Q: The target is a DUF6883 domain-containing protein from bacteria, and the binder is a nanobody. What are the two starting sequences, and how does the binder sit?

Target sequence: MHIPNPDQARVERPKILEYLLNREHPDGQSKARFFEQCGFRRSQWRRLAEALRNQARRSEVTAVRESPHGTRYVVEGPIDTPTGNRPEVRTVWIIEQDQSEPGSRLVTAYPLSSSDR
Starting binder sequence: QVQLVESGGGSVQAGGSLRLSCAASGYTSSIYTMGWFRQAPGKEREGVAALLTSSGSTYYADSVKGRFTVSLDNAKNTVYLQMNSLKPEDTALYYCAADDLNLGLSLYTDHFAYWGQGTQVTVSA

The two are predicted to dock like this:
């Protein structure tokens, strides 16, 4: 199965600029280093947003987690990158309790390694 | 089903200390993060401190850094928040949170699946 309404998945600009491509974020800095090495840049934040949405559209959900904030969907699969490689990544998406928007929103993304498997 | 139970809240005068506890139960062996959030009346819930269960690594909000300490007792699956030098601005309902996905260390609420009922901390001037 895929995330709900995959064509309407949302990636918010602050999630990319303040976290996923923010070398100064204490949790996000290793993720930012990874995506920058793949060729993603802060000035073109929409390229990362679209790549993450496409990964979720093309790959199946591997886990579903319910919580008081909503339902989270874990998607594992390759991401297309500006450098041309296709590393395996995990993306996590949420449909929040009582949200009005039809699509899910990105929570986080990071590379998969052999130790994560 | 994961359950989180907070305790240790109460009233204290500014400059005082409190220690909050959060006992986790009903989970598999895969709790990767635990943390503390707080919500003052009329404000959004905000992250206070978080901890990775595997390494013991911690992360603190700037407003509490140097005053609060989060720690974990793995044998009891209990996370603690030692709050020193309390200020009236620390008055809030404090929530324990946990997550069973390996999302990394953060203070974002949507990185945590499981939440306690909250324990009130009131700091008077």
């Amino acid at each position: 199965m895929h995330i709900p309404n995959p064509d309407q998945a949302r990636v918010e600009r602050p999630k990319i600029l303040e976290y996923l491509l923010n070398r100064e974020h204490p949790d996000g800095q290793s993720k930012a280093r990874f995506f920058e090495q793949c060729g993603f840049r802060r000035s073109q934040w929409r390229r990362l947003a679209e790549a993450l949405r496409n990964q979720a559209r093309r790959s199946e959900v591997t886990a579903v987690r319910e919580s008081p904030h909503g339902t989270r969907y874990v998607v594992e699969g390759p991401i297309d990158t500006p450098t041309g490689n296709r590393p395996e990544v995990r993306t996590v998406w949420i449909i929040e309790q009582d949200q009005s928007e039809p699509g899910s929103r990105l929570v986080t993304a990071y590379p998969l390694s052999s130790s994560d498997r | 089903q994961v359950q989180l139970v907070e305790s240790g809240g109460g009233s204290v005068q500014a400059g005082g200390s409190l220690r909050l506890s959060c006992a986790a139960s009903g989970y598999t062996s895969s709790i990767y993060t635990m943390g503390w959030f707080r919500q003052a009346p009329g404000k959004e819930r905000e992250g206070v401190a978080a901890l990775l269960t595997s390494s013991g690594s911690t992360y603190y909000a700037d407003s509490v850094k140097g005053r609060f300490t989060v720690s974990l007792d793995n044998a009891k699956n209990t996370v603690y928040l030692q709050m020193n030098s309390l200020k009236p601005e620390d008055t809030a309902l404090y929530y324990c949170a946990a997550d069973d996905l390996n999302l990394g260390l953060s203070l974002y609420t949507d990185h945590f699946a499981y939440w306690g009922q909250g324990t009130q901390v009131t700091v008077s001037a």

A: Residues are numbered sequentially along each chain, not by an antibody scheme. The effects described here are probable, but they are computed from a structural model and not confirmed by measurement; that goes for structures and outcomes alike, and whether any of these designs really binds is unknown.

In the starting model, the binder's CDR3 loop does most of the work, lying against target strands rich in arginine. Binder D99, D100 and D110 form salt bridges with target R72, R65 and R105. Between them, binder L101 lies against target R65 and V74, while the backbones of binder N102, L103 and L105 hydrogen-bond to target Y110, K31 and D27. Binder Y108 and H111 both contact target Y19, a helix residue. Outside CDR3, binder Y59 in CDR2 touches target P26, and framework W115 stacks against target H69.

Q: Trial 1 makes the change A113Y, near the end of CDR3. What does the small side chain do there, and what does a large aromatic one do instead?

A: A113 makes only slight contact with target S67, P68 and R72. The change is computed to be unfavorable, so the parent sequence stays as it is. The model finds no reliable placement for the tyrosine, perhaps because this pose offers no good space for so large a side chain.

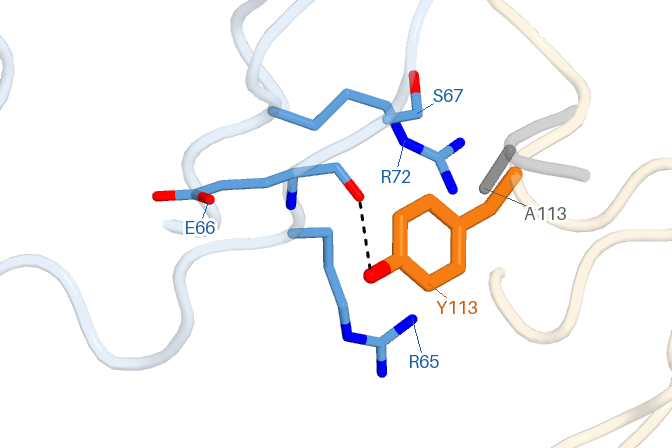
Close-up of A113Y, with the old side chain in gray, the new one in orange and target residues R65, E66, S67 and R72 in blue. Only one of the repeated predictions is pictured each time, with dashes for its possible hydrogen bonds; the text counts only contacts that most of the models share.

Q: Trial 2 returns to the starting sequence and makes the change L101Y. What happens at that position?

A: L101 lies in CDR3 against the side chains of target R65 and V74. Replacing it with tyrosine is computed to be unfavorable, and the parent sequence is again unchanged. The new ring has no dependable position in the model, so there are no contacts to explain the result; poor fit of the bulkier side chain is one possibility.

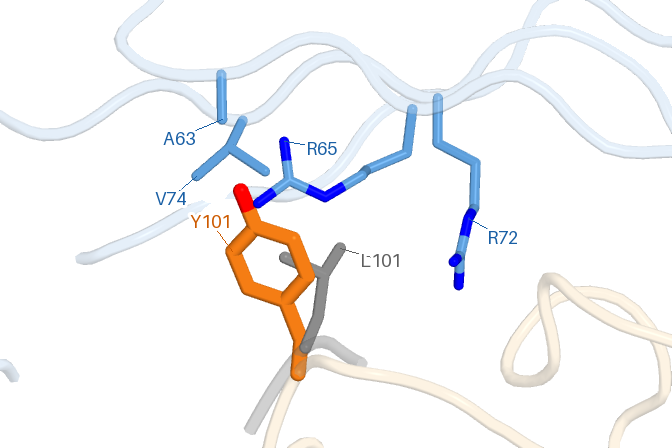
Close-up of L101Y, laid onto the earlier design's pose, with target residues A63, R65, R72 and V74.

Q: Trial 3 combines L101Y with D110Y. The second change removes an acid. What do the two do together?

A: D110 begins with a salt bridge to target R105 and contact with V107, and L101 with its contacts to R65 and V74. Together the changes are computed to be favorable, and the pair becomes the new parent sequence.

The whole pose shifts. Y101 now contacts target V74, R90 and R117, with a hydrogen bond to R117. Y110 lies along target I94, E96 and V107, hydrogen-bonds to R105, and its backbone bonds to R72. Binder N102 and L103 gain contacts, while Y59 and Y108 lose theirs. A likely reason is that broad aromatic side chains cover more of this mixed greasy and charged surface. L101Y alone is unfavorable in the original pose, but D110Y is not tested alone, so the gain belongs to the pair.

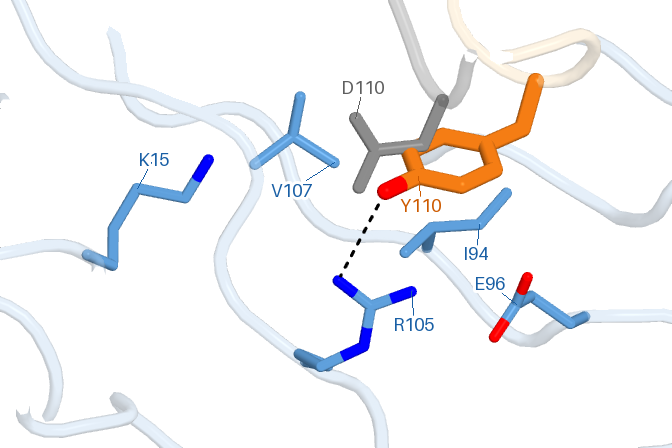
Close-up of D110Y, with target residues K15, I94, E96, R105 and V107.

Q: Trial 4 makes the change A113Y again, now on the new parent sequence. Does the shifted pose treat it differently?

A: Here A113 only grazes target R65 and R72. This time the change is computed to be strongly favorable, and it is carried forward. Y113 settles against target R65, and binder Y101 gains contact with the same arginine, while neighboring Y114 gives up a hydrogen bond to it. Aromatic rings pair well with arginine side chains, which probably contributes. The same change is unfavorable in the first pose, so its value appears to depend on how the loop sits.

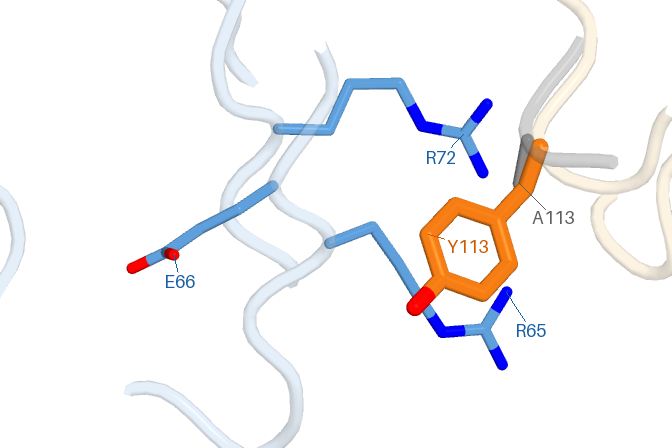
Close-up of A113Y in the shifted pose, with target residues R65, E66 and R72.

Q: Trial 5 makes the change H111L, swapping a polar ring for a greasy chain. What is at stake?

A: In this parent sequence H111 rests against target V107. The change is computed to be about neutral, and the parent sequence is kept. L111 gains a backbone hydrogen bond to target R72, but its contact with V107 is no longer seen, and binder L103 loses its own contact with V107. The gain and the losses may roughly cancel.

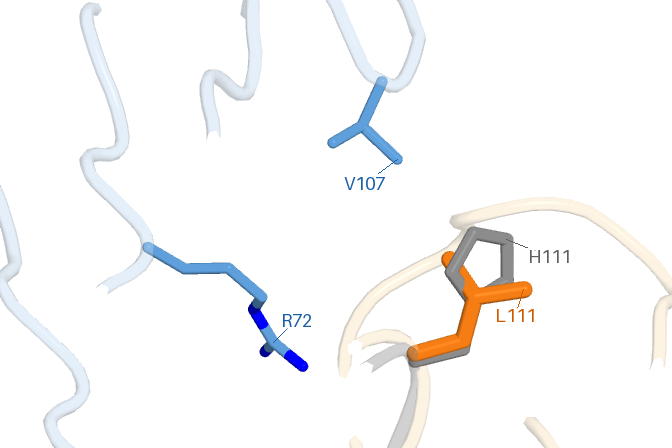
Close-up of H111L, with target residues R72 and V107.

Q: Trial 6 makes two changes, L103F and Y110D. What do the original residues hold?

A: L103 sits in the middle of the interface, against target R72, V92 and V107. Y110 covers I94 and E96 and hydrogen-bonds to R105, with its backbone bonded to R72. The pair is computed to be strongly unfavorable and is not kept. Neither new side chain has a trustworthy placement. Aspartate lacks the tyrosine's aromatic surface, which may matter, but this trial cannot divide the blame between the two positions.

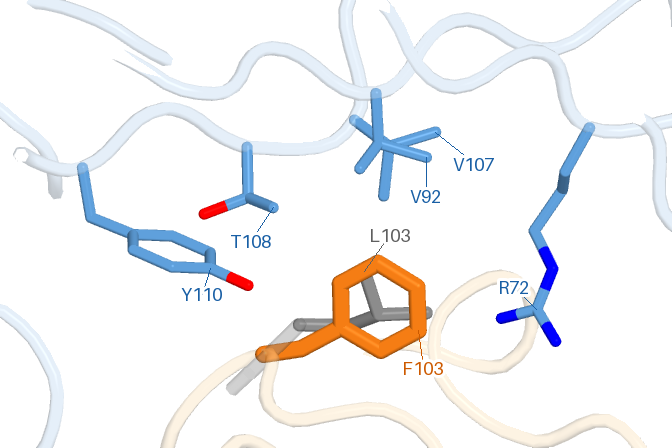
Close-up of L103F, with target residues R72, V92, V107, T108 and Y110.

Q: Trial 7 goes back to position 111 with the change H111Y. How does tyrosine compare with histidine there?

A: H111 offers contact with target V107 and little else. The change to tyrosine is computed to be favorable, and it enters the parent sequence. Y111 keeps the contact with V107, adds a hydrogen bond to K15 on a target helix, and gains a backbone bond to R72. Since leucine gains that same backbone bond without a benefit, the tyrosine's reach to K15 while holding V107 is the likelier reason.

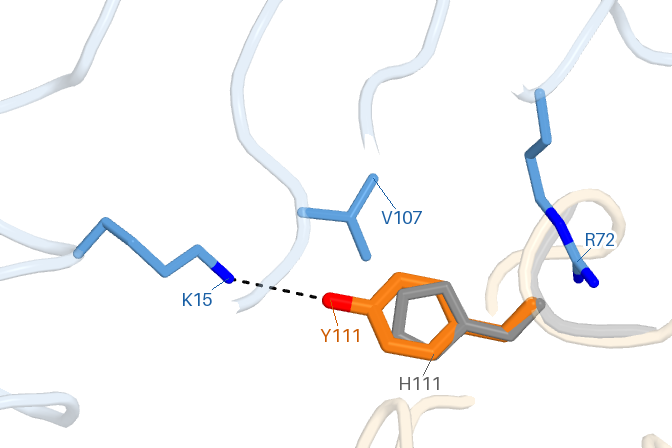
Close-up of H111Y, with target residues K15, R72 and V107.

Q: Trial 8 makes the change F112I. Does this residue face the target?

A: Hardly: F112 has only a faint contact with target R72. Even so, the change is computed to be strongly unfavorable, and F112 stays. I112 has no lasting contact with the target. Around it, Y111 gains contacts with I94 and R105, but Y101 loses R65, T109 loses its packing against H69, and Y110 loses its backbone bond to R72. The larger aromatic side chain may help support the loop, though the contacts do not prove it.

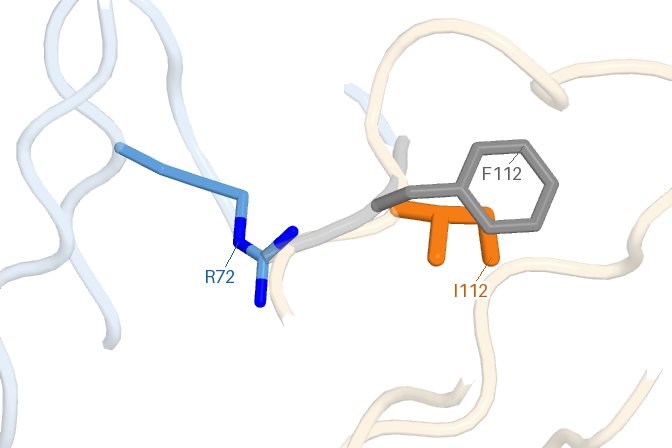
Close-up of F112I, with target residue R72.

Q: Trial 9 makes the change L103E, placing an acid near target R72. What does that do?

A: L103 touches R72, but also the greasy residues V92 and V107. The change is computed to be strongly unfavorable, so leucine remains. The glutamate has no reliable placement. Any attraction to R72 probably fails to repay the cost of putting a charge beside two valines.

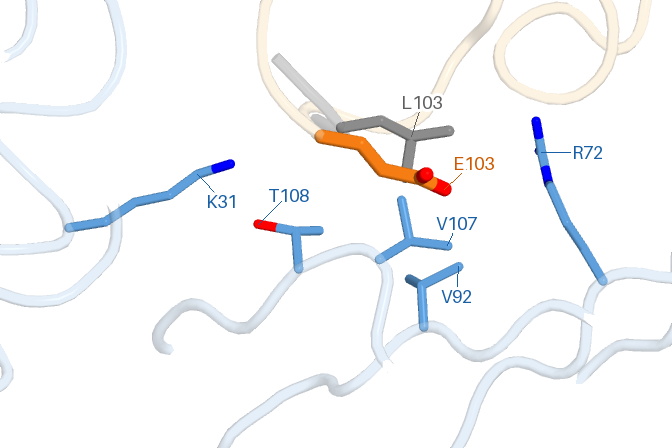
Close-up of L103E, laid onto the earlier design's pose, with target residues K31, R72, V92, V107 and T108.

Q: Trial 10 makes the changes L103P and Y110W together. One alters the loop's backbone, the other keeps an aromatic ring. What follows?

A: The residues replaced are L103, against R72, V92 and V107, and Y110, with its contacts to I94, E96, R105 and R72. The pair is computed to be strongly unfavorable, and neither change is kept. The model places neither side chain with confidence. Proline is rigid and may disturb the loop, while tryptophan is bulkier than tyrosine; their separate effects remain unknown.

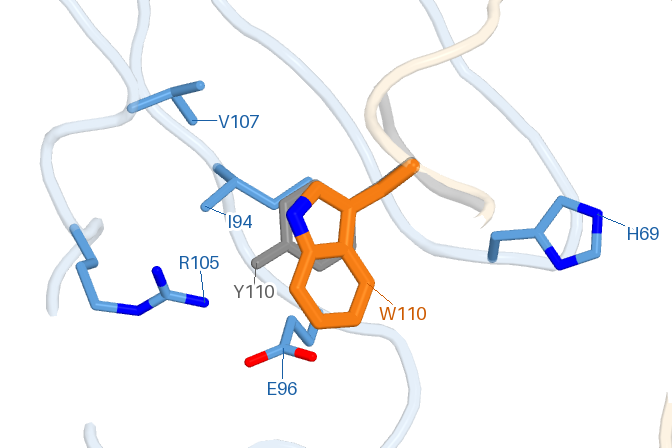
Close-up of Y110W, laid onto the earlier design's pose, with target residues H69, I94, E96, R105 and V107.

Q: Trial 11 makes the change Y101R. How does a positive charge fare at this spot?

A: Y101 lies across target R65, V74 and R90. Arginine here is computed to be strongly unfavorable, and the parent sequence stands. The new side chain has no clear position. Repulsion from the target's own arginines, R65 and R90, is the likely reason.

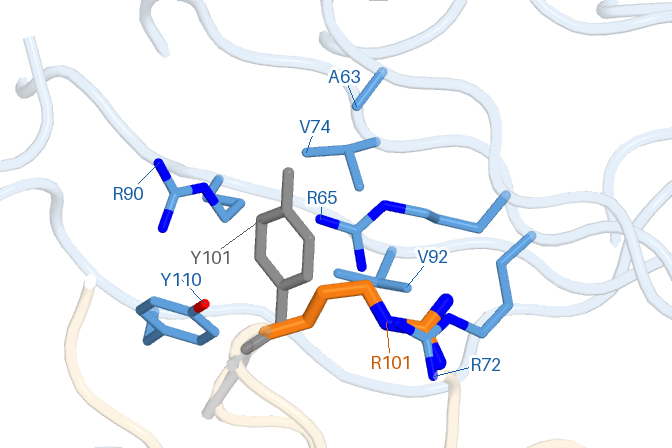
Close-up of Y101R, laid onto the earlier design's pose, with target residues A63, R65, R72, V74, R90, V92 and Y110.

Q: Trial 12 makes the change L105H, close to the acidic loop residue D27 on the target. What happens?

A: L105 packs against D27 and makes a backbone hydrogen bond to it. The change is computed to be unfavorable, and leucine is retained. Yet H105 keeps both interactions and adds a side-chain hydrogen bond to D27. The contacts therefore do not explain the result.

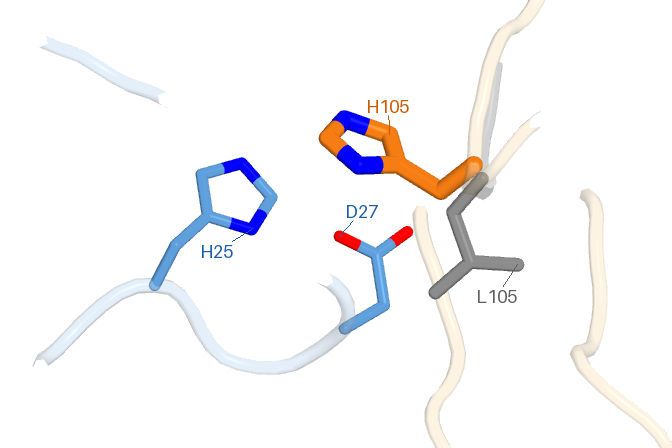
Close-up of L105H, with target residues H25 and D27.

Q: Trial 13 makes the change T109N, one small polar residue for another. Does the target notice?

A: T109 hydrogen-bonds to target H69 and packs against it. The change is computed to make little difference, and the parent sequence is left alone. N109 preserves both contacts, which fits the result, although binder Y111 loses its backbone bond to R72.

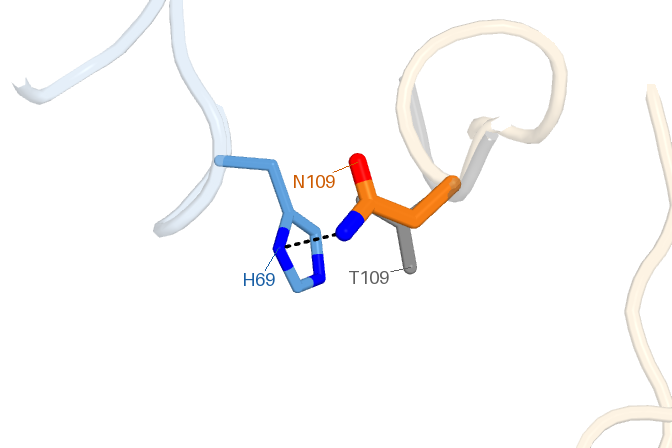
Close-up of T109N, with target residue H69.

Q: Trial 14 makes the change L103K. What does a long, positively charged chain do among R72, V92 and V107?

A: Those three target residues are what L103 touches. Lysine is computed to be strongly unfavorable there, and leucine is kept. The model gives the lysine no settled position. Its charge probably suits neither the valines nor the nearby arginine.

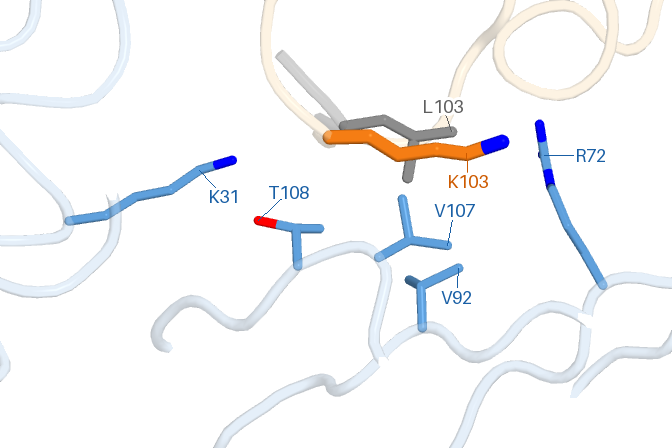
Close-up of L103K, laid onto the earlier design's pose, with target residues K31, R72, V92, V107 and T108.

Q: Trial 15 makes the change Y110Q, keeping a polar end but removing the ring. What changes?

A: Y110 packs against target I94 and E96, hydrogen-bonds to R105, and bonds to R72 through its backbone. The change is computed to be unfavorable, and the tyrosine stays. Q110 keeps the backbone bond and the contact with I94, and it reaches H69, packing there and bonding to its backbone. It loses E96 and R105, and the missing aromatic surface is a likely reason for the decline.

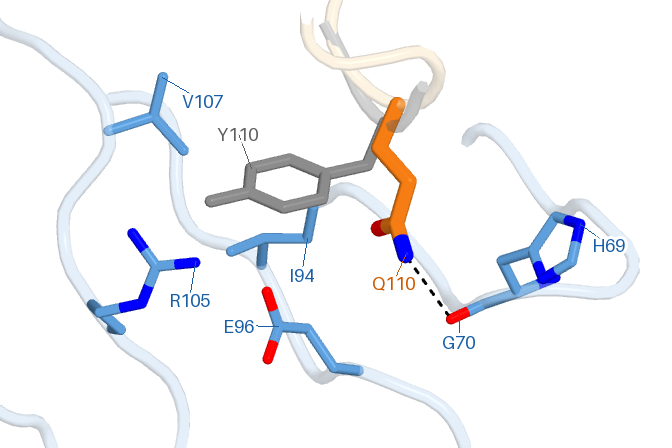
Close-up of Y110Q, with target residues H69, G70, I94, E96, R105 and V107.

Q: Which design is the overall best, and how does it compare with the start?

A: It is the parent sequence set in trial 7, carrying L101Y, D110Y, H111Y and A113Y. Together these changes are computed to be strongly favorable relative to the start, and the model is confident of the interface.

Final binder sequence: QVQLVESGGGSVQAGGSLRLSCAASGYTSSIYTMGWFRQAPGKEREGVAALLTSSGSTYYADSVKGRFTVSLDNAKNTVYLQMNSLKPEDTALYYCAADDYNLGLSLYTYYFYYWGQGTQVTVSA

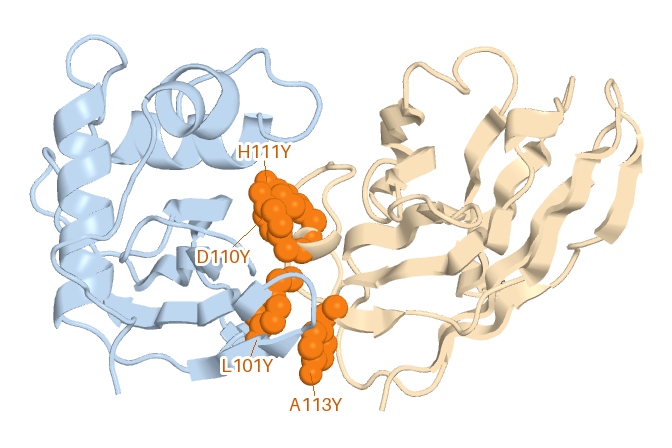
The whole final complex, with the target in pale blue, the binder in pale orange, and the side chains that differ from the start as orange spheres.

Q: What, then, does this target want from a binder?

A: The predictions favor a CDR3 that lays aromatic side chains over an arginine-rich surface around a small greasy center. Tyrosine is favored at binder positions 101 and 113, near target R65, but only in the shifted pose; each is unfavorable alone in the original one. At 101, a positive charge is best avoided.

Position 103 needs an uncharged, greasy side chain against V92 and V107. Leucine is favored over glutamate and lysine; phenylalanine and proline appear only in unfavorable pairs, so their own effects are unsettled. At 110, tyrosine is favored over glutamine, while aspartate and tryptophan are likewise seen failing only in pairs. At 111, tyrosine is favored for joining K15 and V107, with histidine and leucine about equal behind it.

Leucine at 105 and phenylalanine at 112 are best kept, though the contacts do not fully say why. Position 109 accepts threonine or asparagine beside H69. D99 and D100 pair with R72 and R65 in the final model, which suits their charges, but neither is varied, so their importance is an expectation and not a tested result.